# Reshaping a minibinder against phosphoglycolate phosphatase

A glutamate stands on a helix of phosphoglycolate phosphatase from a Phycisphaerales bacterium, a negative charge beside a patch of valines and alanines. An 84-residue minibinder was modelled against this site. None of the binders was made or assayed, so all structures and binding effects are computed.

Target sequence: MASRPVPDLVVFDLDGTLADTLRSIAEAMNAVLREEKLEEHPIDAYRRFAGDGAAWLVKRATGHRFNDQPEKIASLLQRFRERDEKTDVQFARPYVGVVEALDKIGAAGVGMAVLSNKEQAEATALAERLFGAGRFVEIVGHDGRWPLKPDPTGLLALVQRARTTPSRTVYVGDTDTDMRTGRAAGVYTVGCSWGFRDGEELVATGADVVIAHALELPVAVGLAR

Starting binder: RVRPRIIIRALPDPDDAARFRRFAREREREFREQFGDDDVELTMDDDGTVILTVRTGEDDDDSRPLSAYRFMRSLRERWDELQR

The predicted pose of the binder on its target:
């Protein structure tokens, strides 16, 4: 029957949704693990480690052996961040079709924003390098002012600053964390099965729609074909 | 009461849209046997996109949406096998 109304705002996750960063994350963390003489992981294992912020990435990648040592976690985290900045430049790129999809959504006059659990400076640098300064009305990463996803506060704050409503907003992500964020915020939520998690997990955690290719994004968020 | 959930799959090659659509339509009986007519709708666009729309209540479990997703994945996997 009827497609969704055209939204005022689409909010995107960055890693695993717009930007293919799996190798970048894995190379940076495996380098830290190698220095510590700890077990490295295949690149695909990082699909399960990433998404909940870099502190959880470090805890998971080290097998939780240092969870009770906050100074050790902080040290490993800092070394990861320093390396991740370089590996993002080296390896991160848009997923196939993402730039085209963003162009179509933007041409329709729809505002676009980023909401990521990635550090704020890194999220800004990556998004602007890959997609250009000025494409997003706002890029929100982690800087300690807001709880991380799946807490909906960051998403709801973006909606408020964009002077719109949850019912006129669409959230787009690739993990169970993203689906829970959109559901908790009362925002229509698109799951992207090309990213870190598979489509079954996205369905099971509350996606309103699951798409397999970025070129489906304009229609999935409510634009006409 | 009822919350529609839609599962969308992209077509791998636009030049195969008509063939993929026919392939999916031939499998429509399998779909009907698995889901019936009431809360699941299968539609197909001119570009070959096949869409399952699943309607569920707020308190319903995820079994029907998951089954629909698995059907779509299996449909795509079987198509890919035939192209080899």
């Amino acid at each position: 029957m009827a497609s969704r109304p055209v939204p005022d705002l689409v909010v995107f996750d960055l890693d695993g949704t717009l930007a293919d960063t799996l190798r970048s994350i894995a190379e940076a963390m495996n380098a830290v693990l190698r220095e510590e003489k700890l077990e490295e992981h295949p690149i695909d294992a990082y699909r399960r480690f990433a998404g909940d912020g870099a502190a959880w990435l470090v805890k998971r990648a080290t097998g939780h052996r240092f969870n009770d040592q906050p100074e050790k976690i902080a040290s490993l985290l800092q070394r990861f961040r320093e390396r991740d900045e370089k590996t993002d430049v080296q390896f991160a790129r848009p997923y196939v079709g993402v730039v085209e999809a963003l162009d179509k959504i933007g041409a329709a006059g729809v505002g676009m924003a980023v909401l990521s659990n990635k550090e704020q400076a890194e999220a800004t640098a990556l998004a602007e390098r890959l997609f250009g300064a000025g494409r997003f009305v706002e890029i929100v990463g982690h800087d300690g002012r807001w709880p991380l996803k799946p807490d909906p506060t960051g998403l709801l704050a973006l909606v408020q600053r964009a002077r719109t409503t949850p019912s006129r907003t669409v959230y787009v992500g690739d993990t169970d964390t993203d689906m829970r964020t959109g559901r908790a915020a009362g925002v229509y939520t698109v799951g992207c099965s090309w990213g870190f998690r598979d489509g079954e997990e996205l369905v099971a955690t509350g996606a309103d729609v699951v798409i397999a290719h970025a070129l489906e994004l304009p229609v999935a968020v409510g634009l006409a074909r | 009461r009822v919350r529609p959930r839609i599962i969308i799959r992209a077509l791998p090659d636009p030049d195969d849209a008509a063939r993929f659509r026919r392939f999916a339509r031939e499998r429509e009986r399998e779909f009907r046997e698995q889901f019936g007519d009431d809360d699941v709708e299968l539609t197909m666009d001119d570009d070959g996109t096949v869409i399952l729309t699943v309607r569920t209540g707020e308190d319903d479990d995820d079994s029907r949406p998951l089954s629909a997703y698995r059907f779509m994945r299996s449909l795509r996997e079987r198509w890919d096998e035939l192209q080899r």

The binder's second helix lay against that glutamate, E200, while its first strand paired with the target's backbone at D208 and V210. Below, residues numbered up to 84 are the binder's unless stated otherwise, and higher numbers are the target's. Each variant was built on, and compared with, the best design so far, called the working design.

## E58D, Y69N and R73E

Loop residue E58 grazed R183. On the second helix, Y69 rested on G199, E200 and V203, and R73 formed a salt bridge with E200. In this variant, the binder's predicted hold on the target was much weaker. No reliable pose emerged. Asparagine covers less surface than tyrosine, and E73 would probably repel E200.

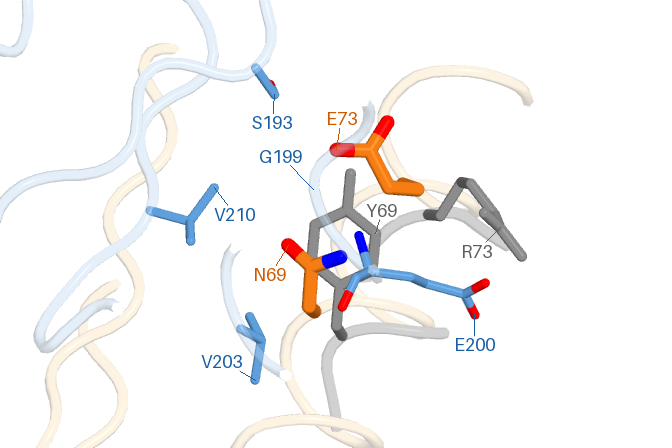
Y69N and R73E near target G199, E200 and V203, with old side chains gray, new ones orange and target residues blue. The close-ups each come from a single predicted structure, whose polar contacts are dashed; only those that persist from model to model count as bonds in the text.

## P65V, R70Q and R73Y

P65 brushed V203 from the second helix, while R70 and R73 both paired with E200. Applied to the working design, these substitutions strongly disfavored predicted binding. The binder's position became uncertain, plausibly because neither glutamine nor tyrosine can balance the glutamate's charge.

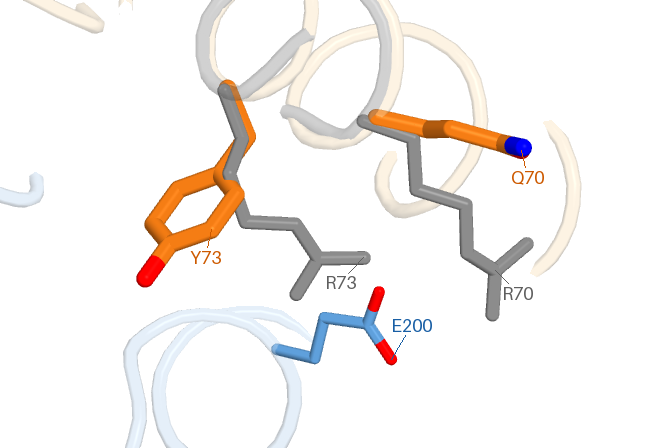
R70Q and R73Y beside target E200, with the variant laid onto the earlier pose.

## R3N, I6T and A10L

On the first strand, R3 made a salt bridge with D208, and I6 lay against V209 while bonding to the target's backbone. Loop residue A10 had no steady partner. For this variant, computed binding was lower, with no dependable pose. Losing R3's charge or some of I6's nonpolar surface could have loosened the strand.

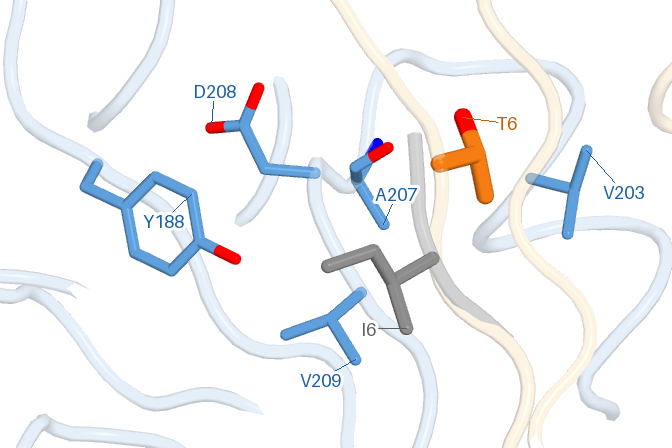
I6T near target D208 and V209, with the variant laid onto the earlier pose.

## I6F, D45Q and P65Y

I6 sat against V209, second-strand D45 formed a salt bridge with R225, and P65 lightly met V203. Introducing these substitutions sharply lowered the binder's predicted affinity. The model could not place it reliably. Two added rings and a lost charge arrived together, so the cause remained unresolved.

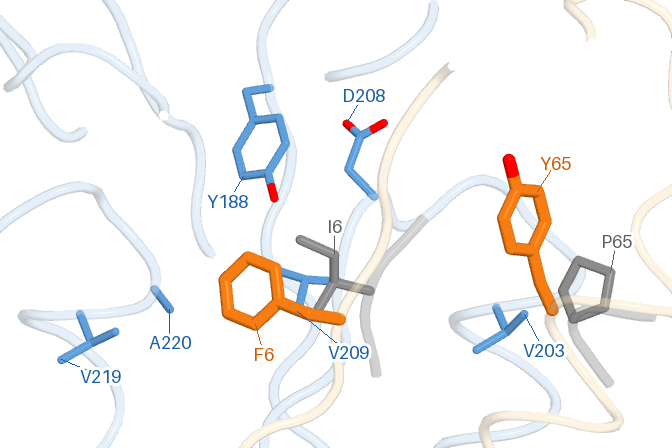
I6F and P65Y near target V203, D208 and V209.

## R5S and R70F

First-strand R5 hydrogen-bonded to the backbone of V203 and A207, and R70 paired with E200. In this variant, the modelled hold on the target was weaker, and the pose was doubtful. Serine probably lacks the reach for those bonds, and phenylalanine offers E200 no countercharge.

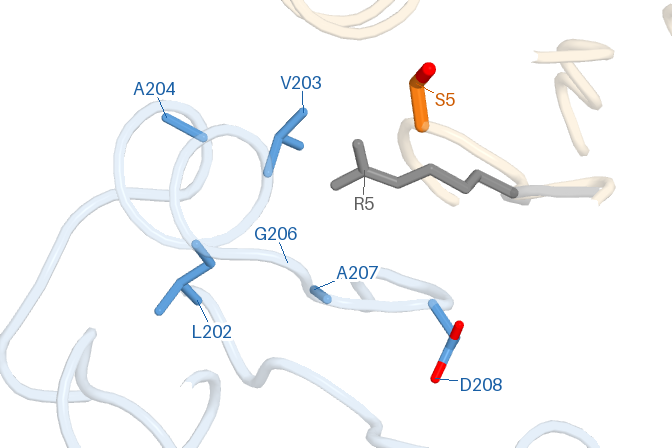
R5S near target V203 and A207, with the variant laid onto the earlier pose.

## A10L and Y69N

A10 made no lasting contact, whereas Y69 covered G199, E200 and V203. Applied to the working design, the pair heavily disfavored computed binding, leaving no trustworthy pose. With R73 intact this time, suspicion fell on the missing tyrosine ring, although A10L could also have contributed.

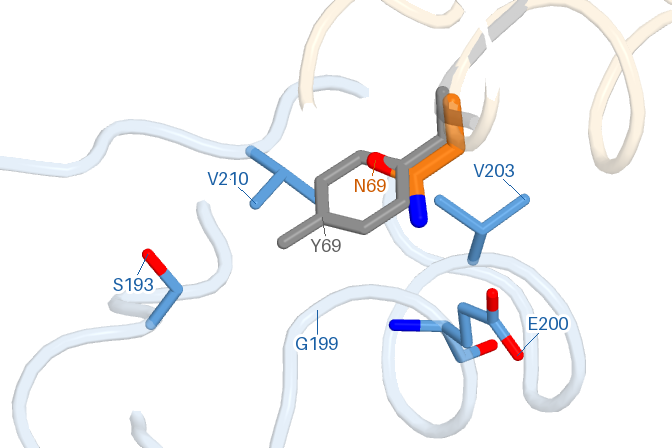
Y69N near target G199, E200 and V203, with the variant laid onto the earlier pose.

## P4V and D62N

First-strand P4 skimmed D208, and D62, on the second helix, leaned on A204. For this variant, predicted binding was much higher, and it became the working design.

N62 kept the contact with A204 and added a hydrogen bond to its backbone, while V4 lightly touched A207 through V210. Elsewhere, R3 bonded to the backbone of V203, Y69 reached V210, and R76 met A212. Asparagine can donate a hydrogen bond where aspartate cannot, and valine suits a strand better than proline. Either change, or both, may explain the gain.

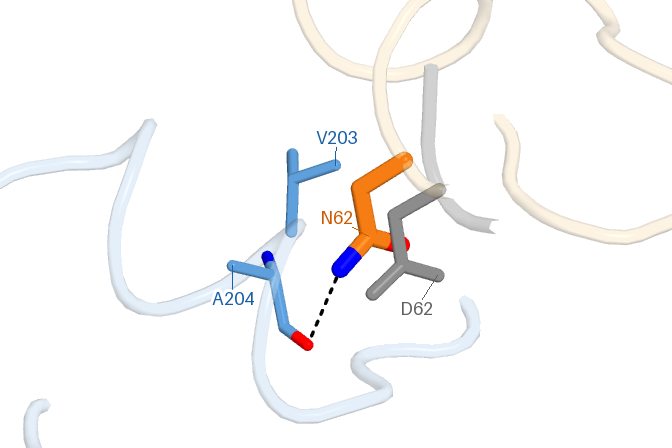
D62N beside target V203 and A204.

## R3Y and P65K

R3 now bonded to the backbone of V203, a residue that P65 only grazed. Introducing R3Y and P65K greatly lowered the expected affinity.

Y3 turned to the target's M1, K65 settled on V203, and R76 left A212. New contacts, including R5 with V209 and I7 with E216, apparently did not compensate for the lost arginine interactions.

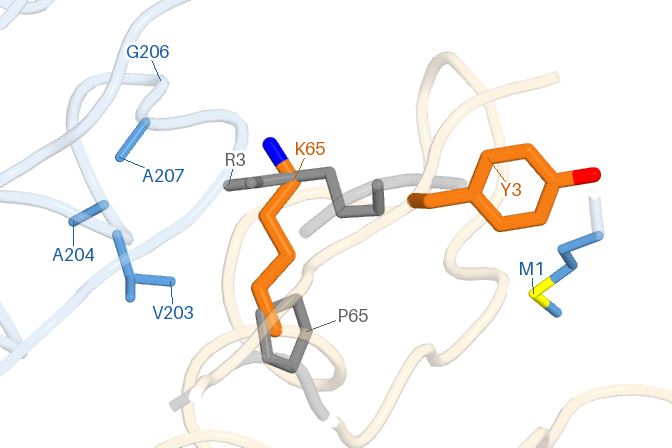
R3Y and P65K with target M1, V203 and A204.

## I7H and R76Y

First-strand I7 lay against V209 and A220 and paired with V210 through its backbone. R76, on the second helix, touched A212 and formed a salt bridge with E216. In this variant, the predicted hold on the target was far weaker.

The binder shifted, H7 moved onto E216, and Y76 found no steady partner. Hydrogen bonds from R3, R5 and R9 disappeared. Polar histidine probably suited the nonpolar patch poorly, though R76Y may share the responsibility.

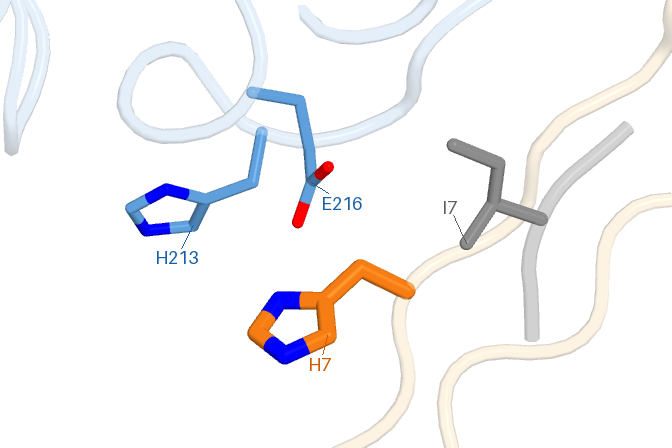
I7H near target H213 and E216, with the old binder laid onto the new pose.

## V4T, R73H and R76L

V4 brushed A207 through V210, R73 paired with E200, and R76 engaged A212 and E216. Applied to the working design, these substitutions strongly disfavored modelled binding.

H73 and L76 made no lasting contacts, and T4 grazed only A207 and D208. R3 lost its hydrogen bond and approached the like-charged R183, R9 let go of E216, and Y69 left V210. Removing positive charge opposite the acidic site likely unsettled the wider interface.

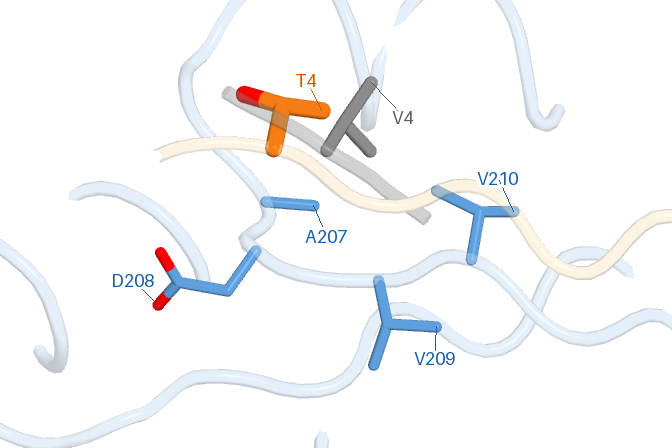
V4T beside target A207, D208, V209 and V210.

## Y69A and R76E

Y69 spanned G199, E200, V203 and V210, while R76 met A212 and E216. For this pair, computed binding was far lower, and no pose was convincing. Alanine would leave the tyrosine's patch uncovered, and E76 would probably face a like charge in E216.

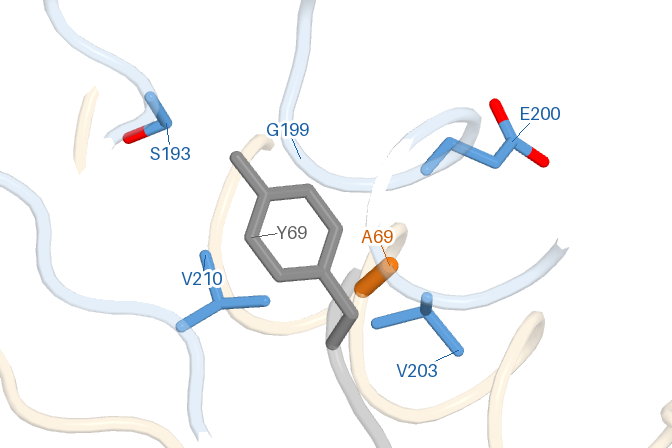
Y69A near target G199, E200, V203 and V210.

## R3P and D47P

R3 bonded to the backbone of V203, and loop residue D47 made slight contact with R225. Introducing both prolines markedly lowered the predicted affinity.

P3 merely skimmed D208, P47 had no steady partner, and R76 left A212. R5 and I7 gained the same contacts as in the R3Y variant, again without a rescue. This suggested that arginine's long, hydrogen-bonding side chain mattered at position 3.

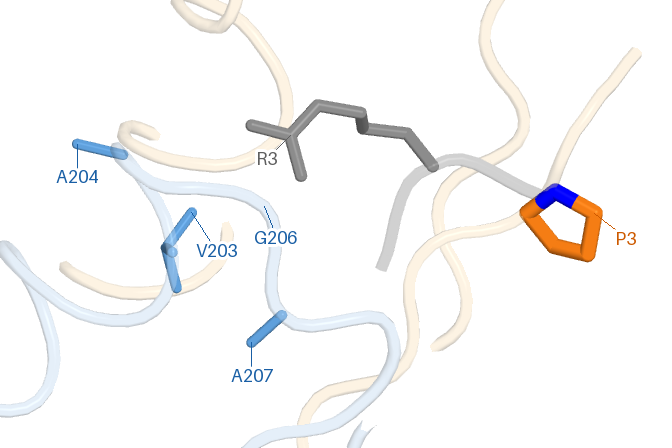
R3P near target V203, A204, G206 and A207.

## I6F, R9Q and T49L

I6 by now only brushed V210. First-strand R9 lay against E216 and made a backbone hydrogen bond to it, and third-strand T49 had no regular contact. In this variant, the binder's predicted hold was stronger, and all three substitutions were carried forward.

F6 nestled against V203 and V210, and L49 against V219. Q9 kept the E216 bond, added one to the backbone of L215, and touched L215 and R225. I7 gained contact with E216 but lost its backbone pairing with V210. Fuller nonpolar coverage plausibly helped. I6F had also appeared in a rejected variant, so its effect may depend on the surrounding sequence.

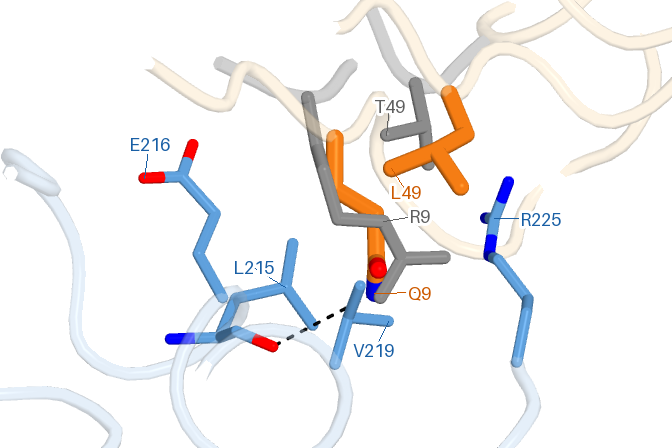
R9Q and T49L near target L215, E216, V219 and R225.

## F6L, I8V and Y69M

F6 and Y69 both rested on V203 and V210, with Y69 also covering G199 and E200. First-strand I8 grazed E216. Applied to the working design, these substitutions severely disfavored predicted binding, and the pose became unreliable. All three replacements were nonpolar, so the size and flat shape of the rings may matter more than hydrophobicity alone.

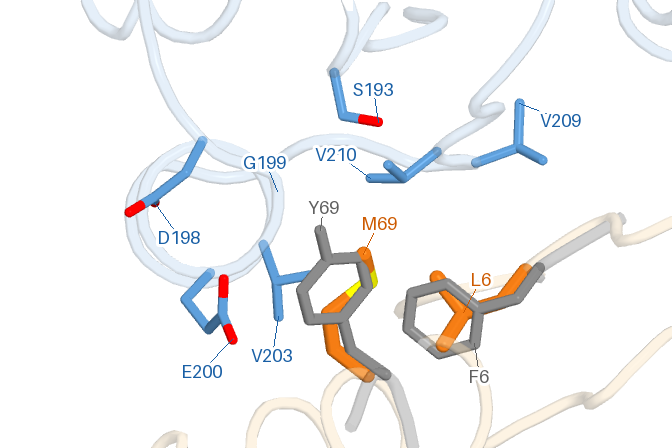
F6L and Y69M near target G199, E200, V203 and V210.

## I8Y and D45G

I8 made only slight contact with E216, as did D45 with R225. For this variant, computed binding was higher, and it became the working design.

Y8 packed against H213, while G45 stayed at the fringe of R225. D47 regained a salt bridge with R225, and I7 recovered its backbone pairing with V210. I7 lost contact with I211 and E216, and R76 lost its salt bridge. The new ring contact and restored bonds may have outweighed those losses.

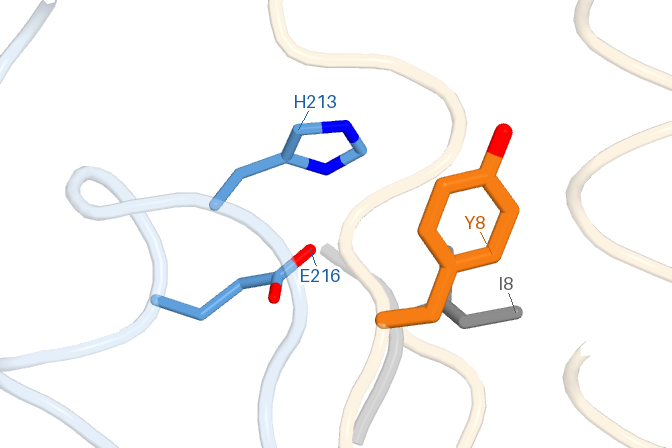
I8Y beside target H213 and E216.

## The resulting design

The best design overall carried P4V, I6F, I8Y, R9Q, D45G, T49L and D62N. It was predicted to bind far better than the starting binder, with a confidently modelled interface.

Final binder: RVRVRFIYQALPDPDDAARFRRFAREREREFREQFGDDDVELTMGDDGLVILTVRTGEDDDNSRPLSAYRFMRSLRERWDELQR

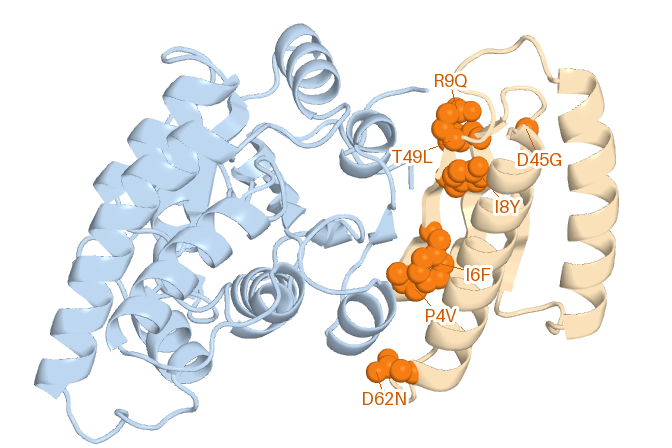
The final complex, with the target pale blue, the binder pale orange and side chains that differ from the start as orange spheres.

## What this target wants

Substitutions always came in groups, so each preference is an inference. The predictions favored a binder strand paired with the target's D208 and V210 through the backbones of R5 and I7. Nonpolar side chains flanked that pairing: I7 against V209, V219 and A220, and the rings of F6 and Y69 over V203 and V210, with L66 also on V203.

Around this core, they favored arginines at 70 and 73 facing E200, another at 76 beside A212 and H213, and hydrogen-bond donors at 3 and 62 for the backbone of V203 and A204. At the edge, Y8 met H213, Q9 met L215 and E216, and D47 and L49 met R225.

The predictions argued against shrinking the ring at 69, placing a polar residue at 7, replacing R3, and neutralizing or reversing the helix's positive charges. Extra contacts helped little when those features were lost.